Biochemist: An arginine on one of the target's helices meets two binder aspartates at once. The target is an HTH cro/C1-type domain-containing protein from Ligilactobacillus agilis: MFDSKNRVRELRLNYKMTQDDLANILNVKRNQVSRIETGQRALTLENMWVLADYFHVSIDYLVGRDDYI

The binder is a nanobody, numbered sequentially rather than by an antibody scheme, and starts as: QVQLQESGGGLVQAGGSLRLSCTTSGLTSSIYYMSWFRQAPGEEREFVGAIDVSDGDTDYADSVKGRFTISRDNAKNTFYLQMNSLKTEDTAVYYCAAEVLLESGSSYVEEYWGQGTQVTVSS

Structural biologist: That arginine is R30, in a site rich in positive charge. All structures and binding effects here come from prediction, with no laboratory measurement behind them. Each mutant carries swaps in the binder and is compared with the template, the best design so far.

Biochemist: Take Y33H/D57N/D59T/E99D. Y33 touches the target's Q19 and hydrogen-bonds to its S34, while D57, D59 and E99 form salt bridges with its R30, R35 and R12.

Structural biologist: The mutant is far less likely to bind, by the model, and finds no reliable placement. Removing two acids and shortening another probably costs too much charge pairing, though no single swap can be blamed.

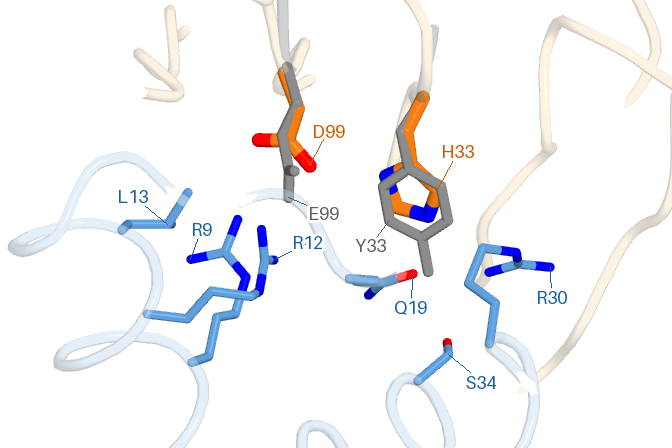
Y33H and E99D, overlaid on the template's pose near target R12, Q19 and S34, with old side chains gray, new ones orange and target residues blue. The close-ups each come from a single predicted structure, whose polar contacts are dashed; a bond that most other predictions lack is treated as absent in the text.

Biochemist: What about D57E alone, lengthening the CDR2 acid that pairs with the target's R30?

Structural biologist: Predicted binding is about the same. Glutamate keeps the salt bridge, so the extra methylene seems tolerated. The template keeps aspartate.

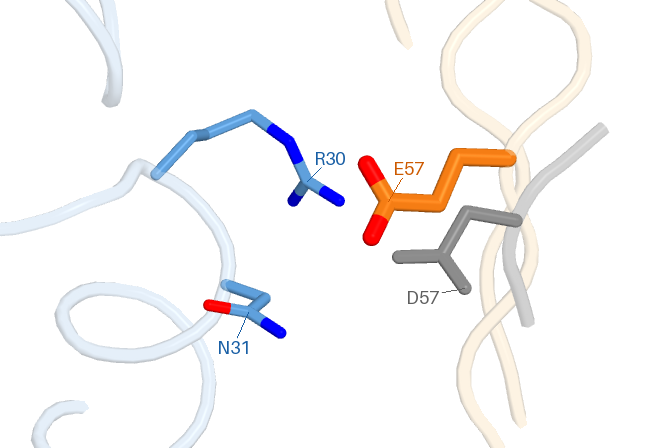
D57E beside target R30 and N31.

Biochemist: In CDR3, Y108 rests against the target's K16. How does Y108W fare?

Structural biologist: It is computed to be neutral and is not adopted. Tryptophan lies against the same lysine, and its larger ring apparently adds nothing useful.

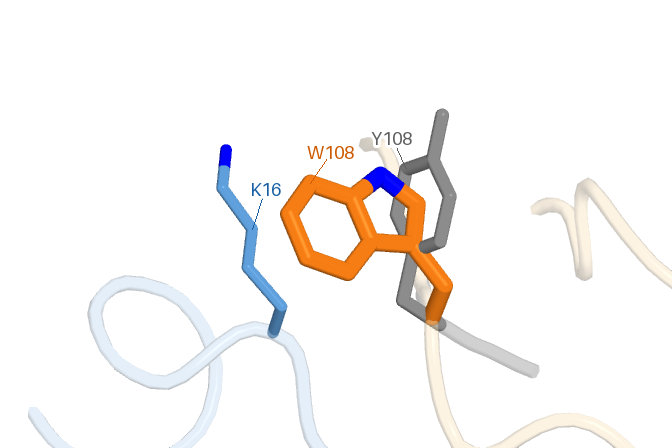
Y108W beside target K16.

Biochemist: Consider A97Q/V109H/E110Q/E111K in CDR3. A97 has no stable contact. V109 makes a backbone hydrogen bond with the target's K16 and nestles against M17 and T18, while E110 and E111 pair with its K16 and R9.

Structural biologist: This is expected to reduce affinity sharply, and no dependable complex emerges. Two acids disappear and a lysine arrives where an arginine's partner stood, a plausible cause, but the effects cannot be separated.

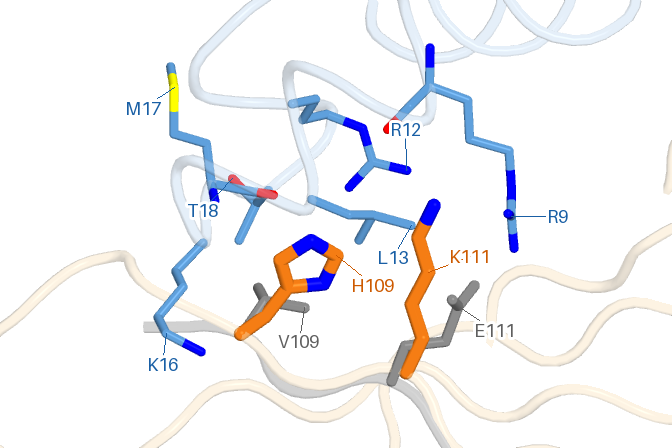
V109H and E111K, overlaid on the template's pose near target R9, K16, M17 and T18.

Biochemist: And V109Y by itself, replacing that valine against the target's M17 and T18?

Structural biologist: It is predicted to impair binding severely, leaving the nanobody's position uncertain. A bulky ring may not fit where the two backbones come close enough to hydrogen-bond.

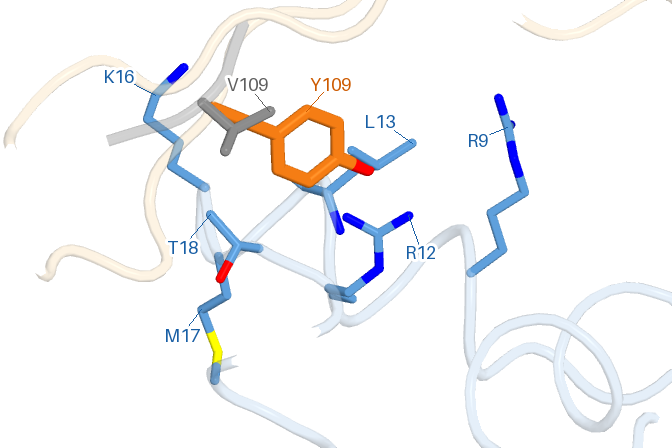
V109Y, overlaid on the template's pose near target K16, M17 and T18.

Biochemist: S54, in CDR2, has no consistent contact with the target. What does S54R do?

Structural biologist: That swap is computed to be favorable and enters the template. Arginine reaches the target's D20 and forms a salt bridge, which seems to outweigh having the like charge of R30 nearby.

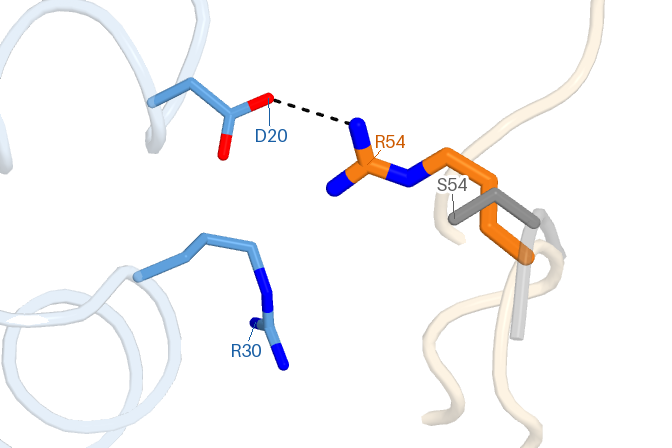
S54R with target D20 and R30.

Biochemist: Y33R replaces the CDR1 tyrosine that leans on the target's Q19 and hydrogen-bonds to its S34. What happens?

Structural biologist: It is expected to enhance affinity, so it is carried forward. Arginine keeps both contacts and adds a hydrogen bond to Q19. Elsewhere, binder D55 gains a salt bridge with target R30, and binder E99 one with target R9. Together these probably offset the new arginine's closeness to the target's R12 and R30.

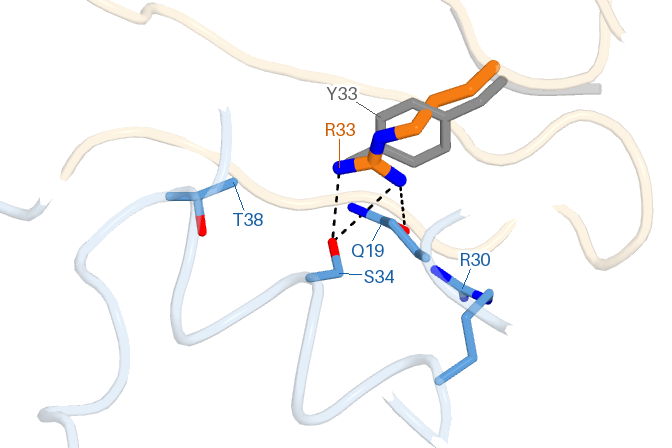
Y33R with target Q19, R30 and S34.

Biochemist: Now D52E/D59I/Y108E/E111D. D52 pairs with the target's R30. D59 bridges to its R35, hydrogen-bonds to S34 and Q40, and touches T38. Y108 lies along target K16, and E111 pairs with target R9.

Structural biologist: The combination is computed to be strongly unfavorable, with no trustworthy arrangement. Isoleucine cannot make the polar bonds of D59, and two other acids change reach. Any of the swaps could contribute.

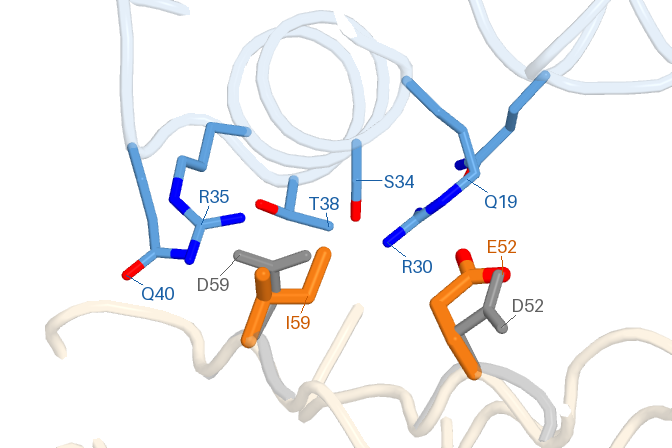
D59I and D52E, overlaid on the template's pose near target R30, S34, R35 and Q40.

Biochemist: The binder's S35, in CDR1, only grazes the target's R9. What about S35E?

Structural biologist: Expected affinity hardly moves, and the template stands. E35 forms a salt bridge with R9, but binder E99 loses its own, so the arginine seems merely to trade partners.

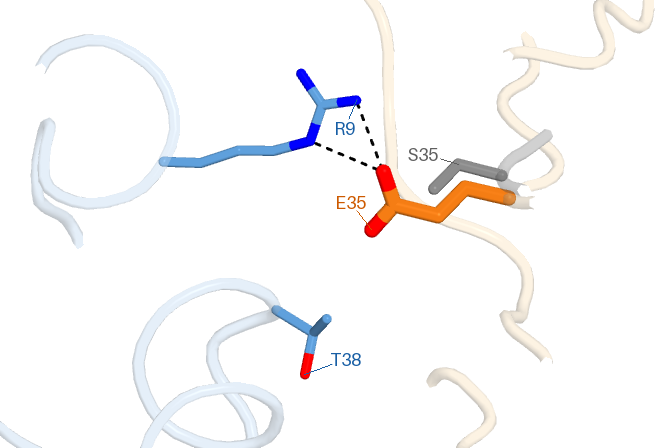
S35E with target R9 and T38.

Biochemist: And S35T, at that same marginal contact with the target's R9?

Structural biologist: The model sees no real difference. Threonine also just brushes R9, so its methyl group appears to offer little. Serine stays.

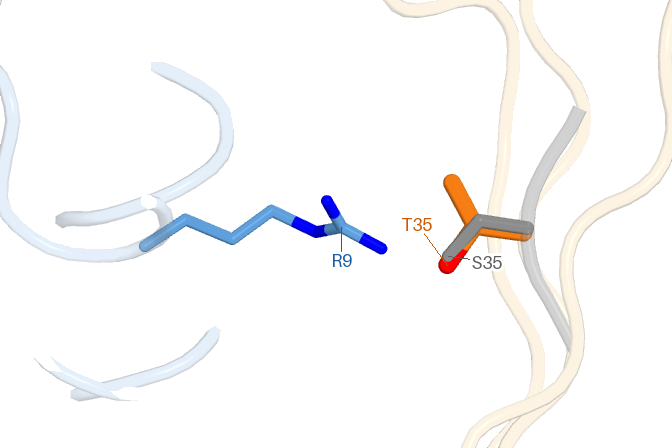
S35T beside target R9.

Biochemist: Next is Y32S/S35E/E99Q/S107I. Y32 touches the target's T18, and S35 skims its R9. E99 pairs with its R9 and R12 and sits against L13. S107 has no lasting contact.

Structural biologist: This mutant is more likely to bind, by the model, and becomes the template. E35 bridges to the target's R9 despite the target's E37 nearby. Q99 hydrogen-bonds to R12 and still meets L13, while S32 and I107 make no stable contact. Binder R33 is no longer close to target R12, and V109 loses some contact with target K16. Perhaps the charges are better distributed, but S35E alone changed little, and no individual swap can take the credit.

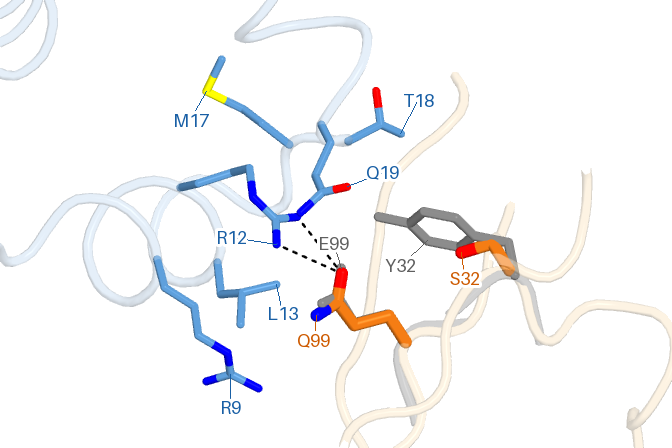
E99Q and Y32S near target R12, L13 and T18.

Biochemist: D57 now forms salt bridges with both R30 and R35 of the target. How does D57S compare?

Structural biologist: It is predicted to impair binding. Serine manages a hydrogen bond to R30, but both bridges go, suggesting that the charge matters.

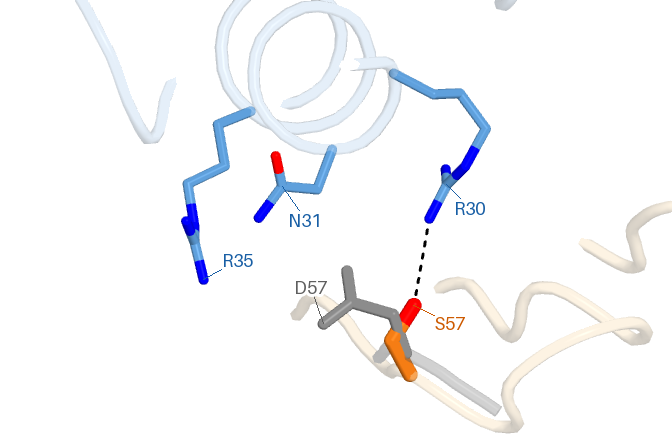
D57S with target R30, N31 and R35.

Biochemist: What about R54V, replacing the arginine paired with the target's D20?

Structural biologist: A large reduction in affinity is expected, and the model cannot settle on a complex. Valine cannot pair with D20, but neither did the original serine, so that is an incomplete explanation. A branched, nonpolar side chain may also suit this loop poorly.

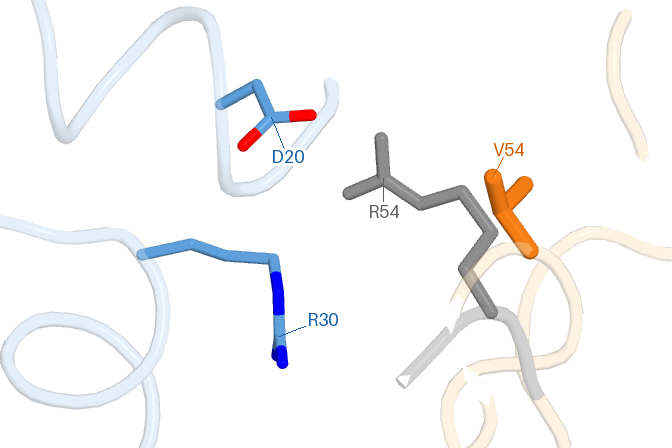
R54V with target D20 and R30.

Biochemist: D59 bridges to the target's R35, hydrogen-bonds to its S34 and touches T38. What does D59T do alone?

Structural biologist: It makes the nanobody much less likely to bind, by the model, with no convincing placement. Threonine is similar in size but branched and uncharged, so the carboxylate probably anchors this patch.

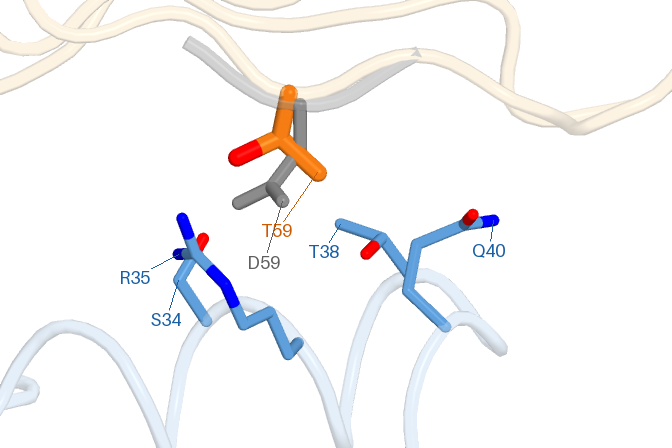
D59T, overlaid on the template's pose near target S34, R35 and T38.

Biochemist: And D57N alone, at the acid shared by the target's R30 and R35?

Structural biologist: The swap is computed to be unfavorable. Asparagine only brushes the target's R30 and N31, and binder R33 loses its hydrogen bond to target Q19. With glutamate tolerated earlier and both neutral replacements worse, charge seems to count more than shape.

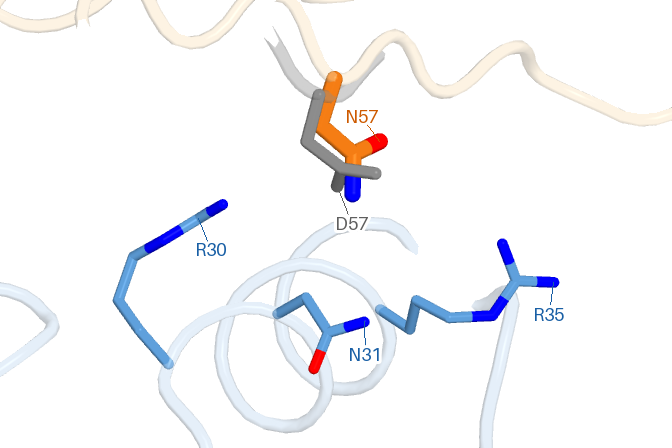
D57N with target R30, N31 and R35.

Biochemist: Take R33H/Q99V/Y108E/E111D. R33 hydrogen-bonds to the target's Q19 and S34, and Q99 to its R12. Y108 and E111 meet its K16 and R9.

Structural biologist: Binding is predicted to be heavily impaired, and no reliable structure results. Histidine lacks arginine's reach, valine's side chain cannot hydrogen-bond, and aspartate may fall short of R9, though these remain guesses about swaps made together.

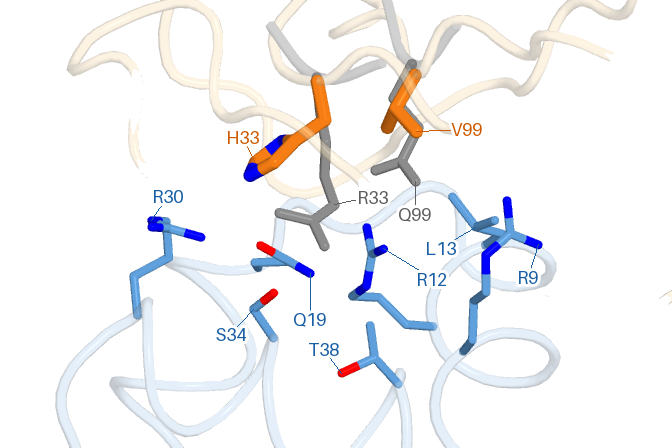
R33H and Q99V, overlaid on the template's pose near target R12, Q19 and S34.

Biochemist: Y108L exchanges the ring beside the target's K16 for an aliphatic side chain. What follows?

Structural biologist: Predicted affinity is essentially unchanged, and tyrosine remains. Leucine rests on K16 as tryptophan did, so nonpolar surface seems sufficient, aromatic or not.

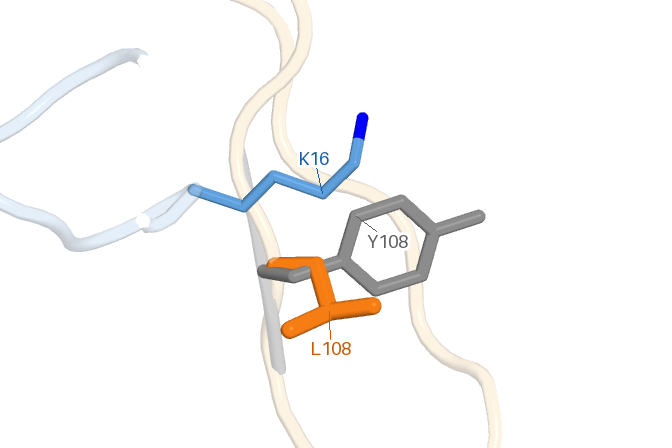
Y108L beside target K16.

Biochemist: How about R33E/E35Y/D59E/A97Y? R33 bonds to the target's Q19 and S34, E35 pairs with its R9, D59 pairs with its R35, and A97 lightly touches R9.

Structural biologist: This is expected to reduce affinity greatly, with no credible docked position. Two tyrosines might crowd R9, while the charge reversal and the longer acid could disturb the bonds around S34. The cause is unresolved.

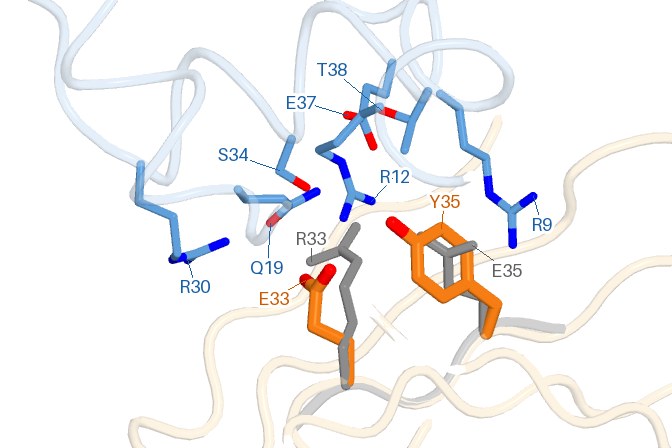
R33E and E35Y, overlaid on the template's pose near target R9, Q19 and S34.

Biochemist: Which design comes out best overall?

Structural biologist: The template carrying Y32S/Y33R/S35E/S54R/E99Q/S107I. It has a confidently modelled interface and is far more likely to bind than the starting nanobody, by the model. Its sequence is: QVQLQESGGGLVQAGGSLRLSCTTSGLTSSISRMEWFRQAPGEEREFVGAIDVRDGDTDYADSVKGRFTISRDNAKNTFYLQMNSLKTEDTAVYYCAAQVLLESGSIYVEEYWGQGTQVTVSS

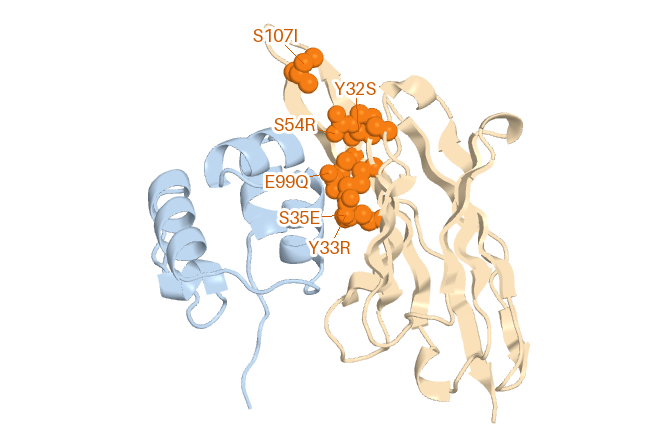
The whole final complex, with the target pale blue, the binder pale orange and side chains that differ from the start as orange spheres.

Biochemist: So what does this target want from a binder?

Structural biologist: The predictions favor acids facing its basic residues: binder D52, D55, D57 and D59 around target R30 and R35, binder E35 and E111 at R9, and binder E110 at K16. Of these, single swaps directly support the acids at 57 and 59. Arginine is favored where it finds a partner, at binder position 54 for the target's D20 and at 33 for its Q19 and S34.

Binder Q99 supplies a hydrogen bond to target R12, and framework F37 and F47 cover target R9 and T38. The predictions favor compact valine at 109, against the target's loop, whereas 108 accepts tyrosine, tryptophan or leucine. They argue against neutralizing 57 or 59, placing valine at 54, or putting a bulky ring at 109.